# Shaping a minibinder for a MoaD/ThiS family protein

The target is a MoaD/ThiS family protein from Actinomycetota, a member of a family of small sulfur carriers.

Target sequence: MARVSVKLPVGMTTADGRREVECDAATVGEALEQAVVVEPRLKPRIFRDDGRMWAGVFLNGRNINAREGLATVLEDGDTMKVVPPISGG

The site spans strand residues, including Phe58, Lys81 and Val83, the loops around Val10 and Asn63, and the tail from Pro84 onward.

Starting binder, 92 residues: DKKRKYRINIKEIPVGTPTIYNFDFRSDKGDRLRFSITVEGDTILAPKLSSSSKGQDRVIDIAEEVIMAALTAGRPLDVDSIKRRVLDKLNQ

The two are predicted to dock like this:
């Protein structure tokens, strides 16, 4: 378990006005699930209806696809940023 | 602020790795913000402020998100595309 922050997409804030959600999780995937509980509007921005992740997720500035994806292990103080897909046309 | 007009000048440091994008944000209301975003491969470094001014954190966040989205999609980063997308987001 690690204490991490998940920064919300631009234009989204929590009910108390924060741009991030703090989570205790072992992996990126667990942190995202906790963030969705806190901010349900995140779910369609991160996951498709079939459960596939279509958002970009950066851990300390590095795309998790260059690591273990959702299974990437977290450390205390890690910061995650969620980047919803922008229609690229 | 939604009626404010924005312009952003972006300068890419000459070809190489890492690539540095220097942003010079200005508004028609006199706001001025300068910062840089550095990209090394698929890693984006924390933005660095070049001048001391009142932060438009939204502007910095938008610029970062635009670059991250391009990296996620595997699209080439180019200044004109970044500028257009940043301005589009600012006008929402």
């Amino acid at each position: 378990m690690a204490r991490v922050s998940v920064k919300l997409p631009v234009g989204m804030t929590t009910a108390d006005g924060r741009r991030e959600v703090e989570c205790d999780a072992a992996t990126v995937g667990e942190a995202l699930e906790q963030a969705v509980v806190v901010e349900p509007r995140l779910k369609p921005r991160i996951f498709r209806d079939d459960g596939r992740m279509w958002a970009g997720v950066f851990l300390n500035g590095r795309n998790i696809n260059a690591r273990e994806g959702l299974a990437t292990v977290l450390e205390d103080g890690d910061t995650m940023k969620v980047v919803p897909p922008i229609s690229g046309g | 602020d939604k009626k404010r007009k924005y312009r952003i000048n972006i300068k890419e440091i000459p070809v190489g790795t890492p690539t540095i994008y220097n942003f010079d944000f200005r508004s028609d209301k006199g706001d001025r913000l300068r910062f840089s975003i550095t990209v090394e491969g698929d890693t984006i470094l924390a933005p660095k402020l070049s001048s001391s001014s009142k932060g438009q954190d939204r502007v910095i966040d938008i610029a970062e998100e635009v670059i991250m989205a391009a990296l996620t999609a595997g699209r080439p980063l180019d200044v004109d595309s970044i500028k257009r997308r940043v301005l589009d987001k600012l006008n929402q």

All structures and binding effects described here are computed, not measured. Each trial makes replacements in the binder and is compared with the parent, the best design up to that point.

## The first helix and the loop at 42–44

Trial 1. What happens with alanine in place of Asp42, phenylalanine in place of Ile62 and arginine in place of Glu64?

Prediction: The design is far less likely to bind, by the model, and has no reliable placement. In the parent, Ile62 rests against target Val10 and Glu64 pairs with target Lys81. Added bulk or charge repulsion could be responsible.

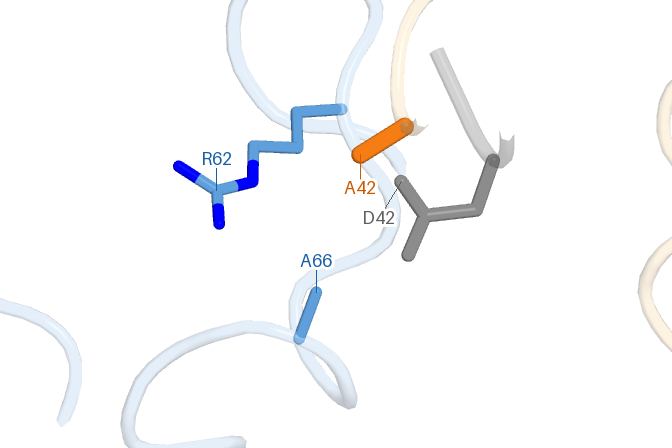
Alanine in place of Asp42, overlaid on the parent's pose near target Arg62 and Ala66, with the old side chain gray, the new orange and target residues blue. Each close-up shows one of several predicted models, with close polar atoms joined by dashes; a bond that most other predictions lack is treated as absent in the text.

Trial 2. What about arginine in place of Thr43, isoleucine in place of Glu65 and methionine in place of Leu71?

Prediction: A much weaker binder is expected, with no dependable pose. Thr43 and Leu71 normally touch target Gly61 and Phe58, respectively. Glu65 hydrogen-bonds to the backbone of target Val10, which isoleucine's side chain cannot do, though the three effects are inseparable.

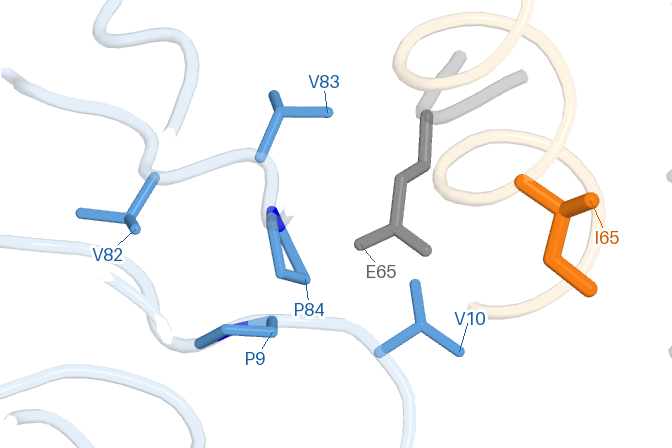
Isoleucine in place of Glu65, overlaid on the parent's pose near target Val10 and Pro84.

Trial 3. How does the binder fare with aspartate in place of both Glu65 and Thr72?

Prediction: The modelled interaction gets weaker. Asp65 pairs with target Lys81 but gives up Val10 and Pro84, perhaps for lack of reach. Asp72 leaves target Gly56 for Phe58 and a hydrogen bond to Asn63.

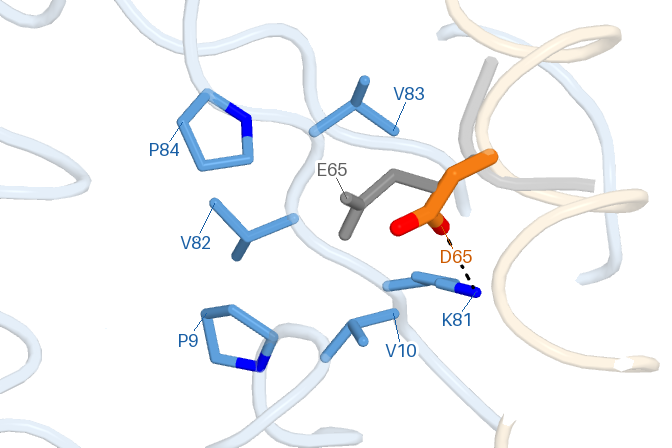
Aspartate in place of Glu65, with target Val10, Lys81 and Pro84.

Trial 4. What does asparagine in place of Ile44 do?

Prediction: This replacement alone is expected to reduce affinity sharply, leaving the binding mode uncertain. Ile44 lies against target Phe58 and Gly61 and shares a backbone hydrogen bond with Gly61. A polar amide probably suits this greasy spot poorly.

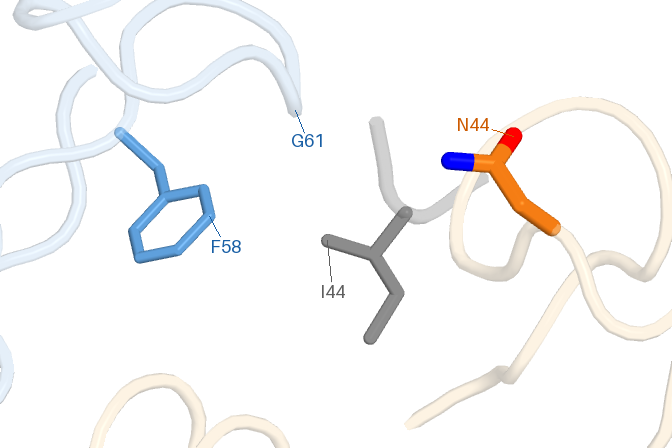
Asparagine in place of Ile44, overlaid on the parent's pose beside target Phe58 and Gly61.

## The binder's loops and second helix

Trial 5. What follows from glutamate in place of Asp42 and lysine in place of Arg75?

Prediction: Expected affinity stays about level, and the parent is kept. Glu42 hydrogen-bonds to target Asn63 and meets Ala66, both of which Asp42 only grazes, while Lys75 settles against target Ile86. Extra contacts need not bring a gain.

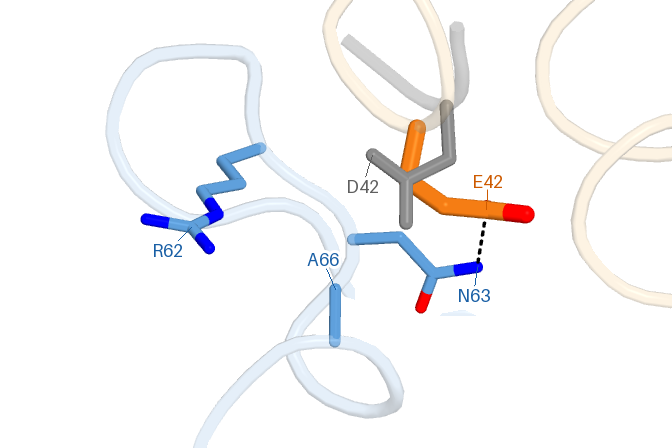
Glutamate in place of Asp42, with target Arg62, Asn63 and Ala66.

Trial 6. And asparagine in place of Ser52, with histidine in place of Arg85?

Prediction: The modelled interaction is essentially unchanged, so neither is kept. Position 52 stays off the interface. His85 sits against target Ile86 more closely than arginine, but binder Ile62 and Glu64 lose their contacts.

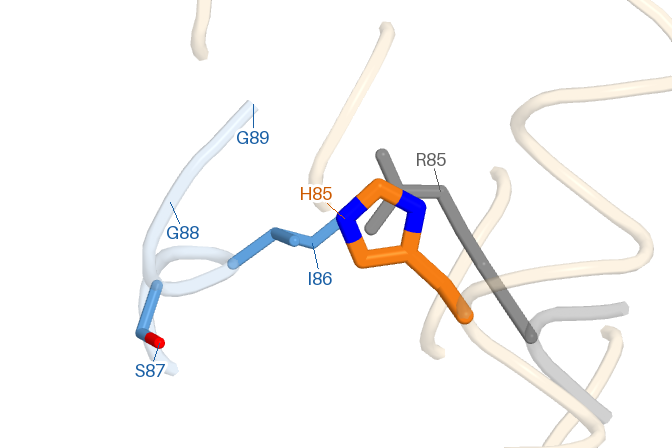
Histidine in place of Arg85, beside target Ile86 through Gly89.

Trial 7. What if valine in place of Ile44 accompanies histidine in place of Arg85?

Prediction: The pair is predicted to stabilize the complex, and both carry forward. Val44 keeps the backbone bond to target Gly61 despite less packing, His85 meets target Ile86, and Asp42 gains a backbone bond to target Asn63. A smaller nonpolar residue may seat the loop better, but valine is not tested alone.

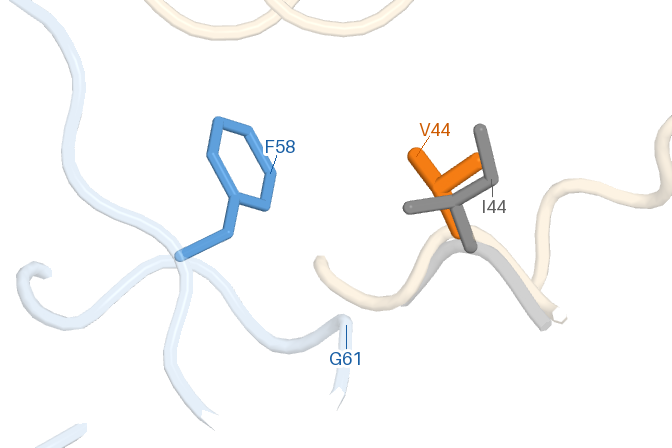
Valine in place of Ile44, with target Phe58 and Gly61.

Trial 8. What comes of glutamine in place of Asp42, glutamate in place of Asp57 and arginine in place of Asp88?

Prediction: The design is expected to be a stronger binder and becomes the parent. Gln42 keeps the backbone bond to target Asn63 and adds side-chain hydrogen bonding and packing there. Arg88 newly bonds to the backbone of target Ser87, while position 57 has no lasting contact. Glutamate at 42 made similar contacts without a gain, so glutamine cannot simply take the credit.

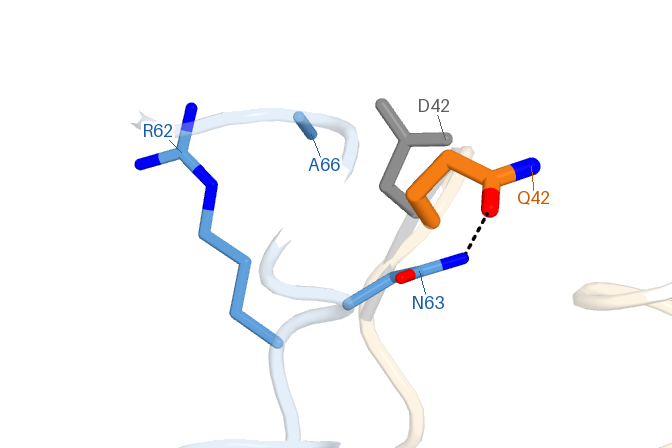
Glutamine in place of Asp42, with target Arg62, Asn63 and Ala66.

Trial 9. How about alanine in place of Val44, histidine in place of Val66 and glutamine in place of Ala70?

Prediction: Binding becomes far less likely, by the model, and no convincing pose emerges. The parent's Val66 and Ala70 only brush target Ile86. Alanine may be too small to support the loop at target Gly61, although the cause is not isolated.

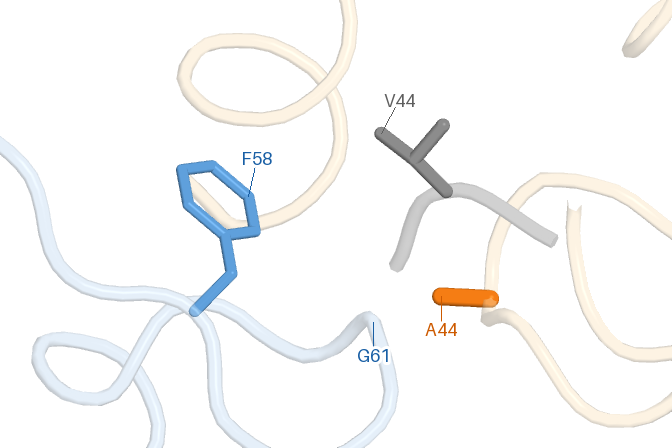
Alanine in place of Val44, overlaid on the parent's pose near target Phe58 and Gly61.

## The face of the first helix

Trial 10. What results from histidine in place of Val66 and serine in place of Ala69?

Prediction: Expected affinity hardly moves, and the parent stays. Ser69 keeps alanine's contact with target Ile86 and adds a hydrogen bond to the Pro84 backbone, but binder Ile62 and His85 lose packing. His66 remains peripheral, which suggests looking to positions 44 or 70 to explain trial 9.

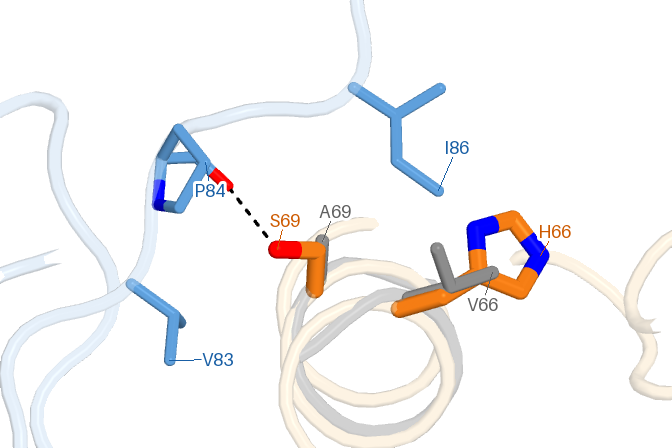
Serine in place of Ala69 and histidine in place of Val66, with target Val83, Pro84 and Ile86.

Trial 11. What is the effect of glutamine in place of Glu64 and threonine in place of Leu71?

Prediction: The modelled interaction gets much weaker. Position 64 loses an already faint contact with target Lys81. Threonine, shorter and more polar than leucine, scarcely reaches target Phe58, a plausible cost.

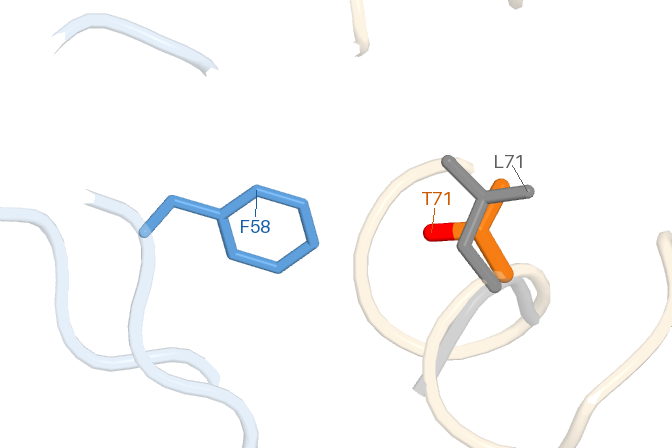
Threonine in place of Leu71, beside target Phe58.

Trial 12. What about alanine in place of Arg58, lysine in place of Glu65 and glutamine in place of Met68?

Prediction: The set is predicted to destabilize the complex severely, with no trustworthy pose. Arg58 only skims target Val10, but Glu65 bonds to its backbone, and Met68 nestles among target Phe58, Lys81 and Val83. Reversing that charge and making that packing residue polar could both hurt.

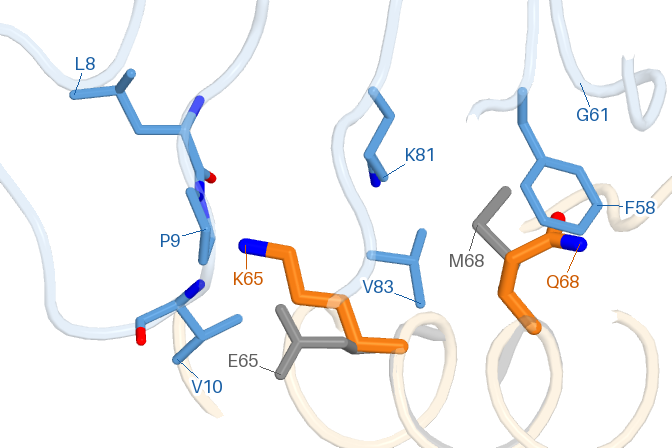
Lysine in place of Glu65 and glutamine in place of Met68, overlaid on the parent's pose near target Val10, Phe58, Lys81 and Val83.

Trial 13. How do valine in place of Ile62 and leucine in place of Met68 compare?

Prediction: They are expected to reduce affinity. Val62 still touches target Val10. Leu68 retains target Phe58 and Val83 but misses Lys81, hinting that methionine's length and flexibility matter.

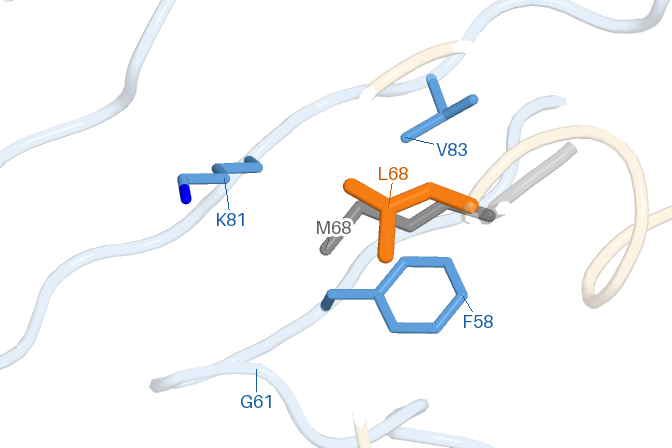
Leucine in place of Met68, with target Phe58, Lys81 and Val83.

Trial 14. What happens with tryptophan in place of Thr43 and tyrosine in place of Ile62?

Prediction: The model finds binding much less likely and cannot place the binder reliably. The parent's Thr43 lightly touches target Gly61 and Arg62, while Ile62 meets target Val10. Either spot may lack room for a ring.

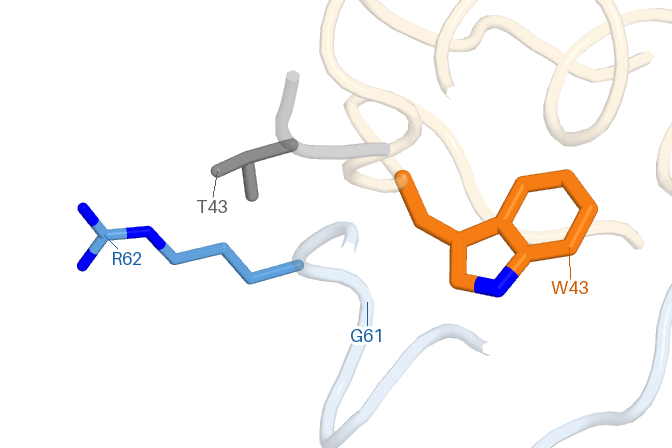
Tryptophan in place of Thr43, overlaid on the parent's pose near target Gly61 and Arg62.

## Around the target's Asn63 and tail

Trial 15. What follows from serine in place of Arg7, asparagine in place of Gln42 and tyrosine in place of Ser50?

Prediction: A far weaker binder is expected. The shorter Asn42 keeps the backbone bond to target Asn63 but loses the side-chain bond and packing there. Strand positions 7 and 50 stay clear of the target, though they might affect the binder's fold.

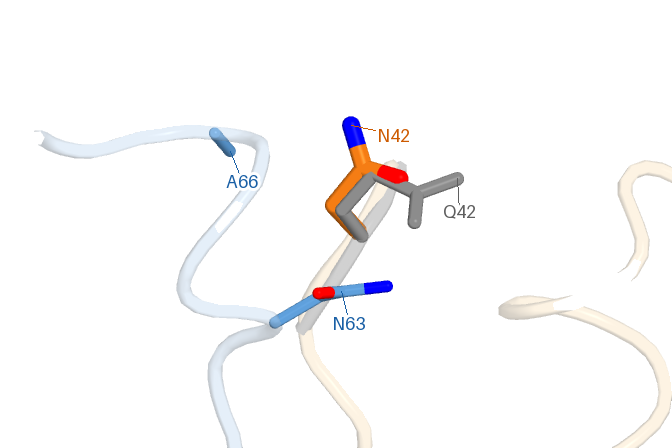
Asparagine in place of Gln42, with target Asn63 and Ala66.

Trial 16. And methionine in place of Ile62, threonine in place of Val66 and phenylalanine in place of Leu71?

Prediction: The modelled interaction weakens greatly. The three positions keep their respective contacts with target Val10, Ile86 and Phe58, so these do not explain the drop. Binder Gln42, however, loses hold of target Asn63, suggesting a shifted fit.

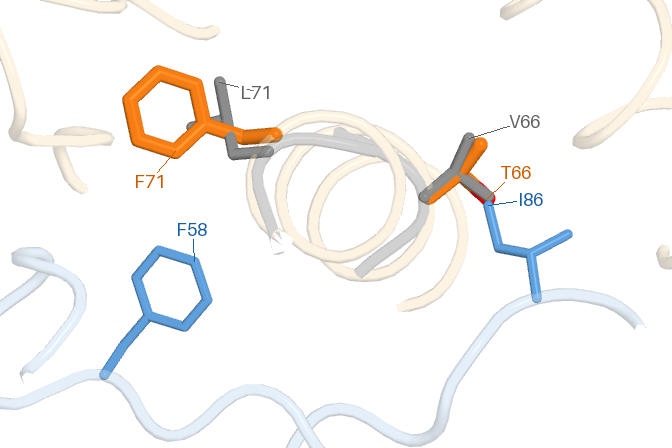
Phenylalanine in place of Leu71 and threonine in place of Val66, with target Phe58 and Ile86.

Trial 17. What comes of asparagine in place of Met68, phenylalanine in place of Ala69 and leucine in place of His85?

Prediction: Together they are predicted to destabilize the complex badly, leaving the pose unresolved. Asparagine probably cannot supply methionine's packing near target Phe58, and phenylalanine may crowd target Ile86, which Ala69 and His85 both touch in the parent.

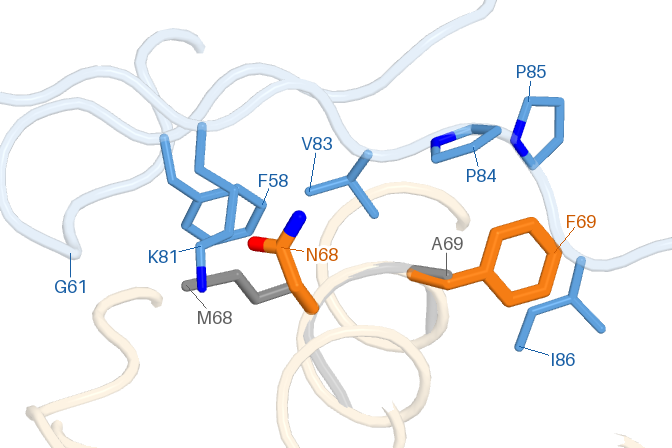
Asparagine in place of Met68 and phenylalanine in place of Ala69, overlaid on the parent's pose near target Phe58, Val83 and Ile86.

Trial 18. What does glutamine in place of Ala73 do?

Prediction: It is expected to enhance affinity and is kept. Where alanine makes no lasting contact, glutamine lies along target Pro85 and Ile86 and hydrogen-bonds to the Ile86 backbone. Binder Arg75 also gains bonds to the backbone of target Ile86 and Gly88. The tail's exposed backbone seems to suit long polar side chains.

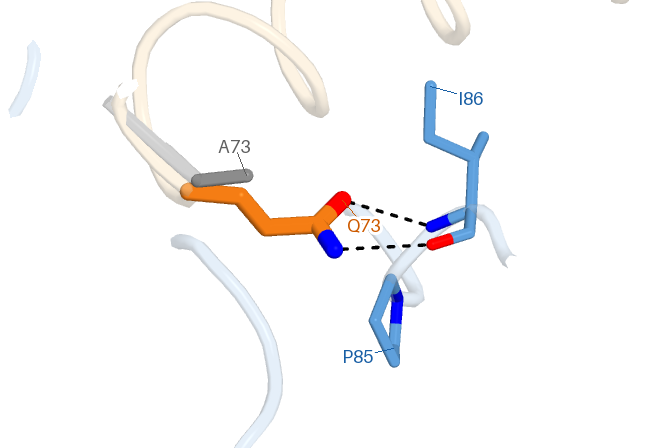
Glutamine in place of Ala73, with target Pro85 and Ile86.

## The whole interface

Trial 18 gives the best design, expected to be a much stronger binder than the start, with a confidently modelled interface. It carries Gln42, Val44, Glu57, Gln73, His85 and Arg88.

Final binder: DKKRKYRINIKEIPVGTPTIYNFDFRSDKGDRLRFSITVEGQTVLAPKLSSSSKGQERVIDIAEEVIMAALTQGRPLDVDSIKRHVLRKLNQ

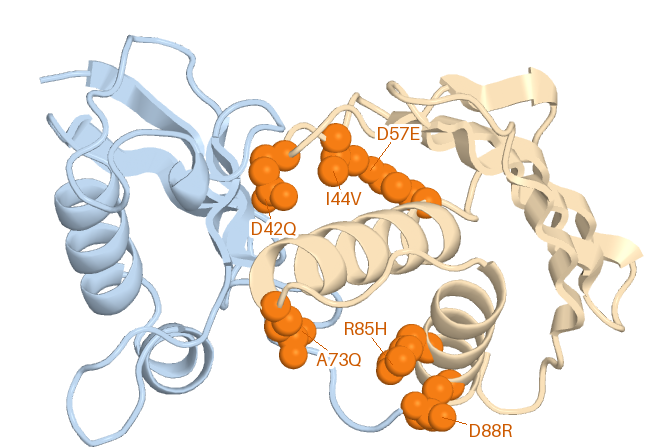
The final complex, with the target pale blue, the binder pale orange and side chains that differ from the start as orange spheres.

The predictions favor a nonpolar center: binder Met68 and Leu71 against target Phe58, Ile62 against target Val10, and a small residue at 69 beside target Ile86. Around it, they favor Glu65 reaching the target's Val10 backbone, while Asp61, never varied, pairs with target Lys7 and Arg19.

In the binder's loop, they favor valine at 44, backbone-bonded to target Gly61, and glutamine at 42 reaching target Asn63. Along the target's tail, binder Gln73, Arg75, Arg84 and His85 supply hydrogen bonds to the backbone.

The clearest thing to avoid is asparagine at 44. Results from combined replacements also argue against polar residues at 68 and 71, bulky ones at 43, 62 and 69, and shortening or reversing the acidic side chain at 65.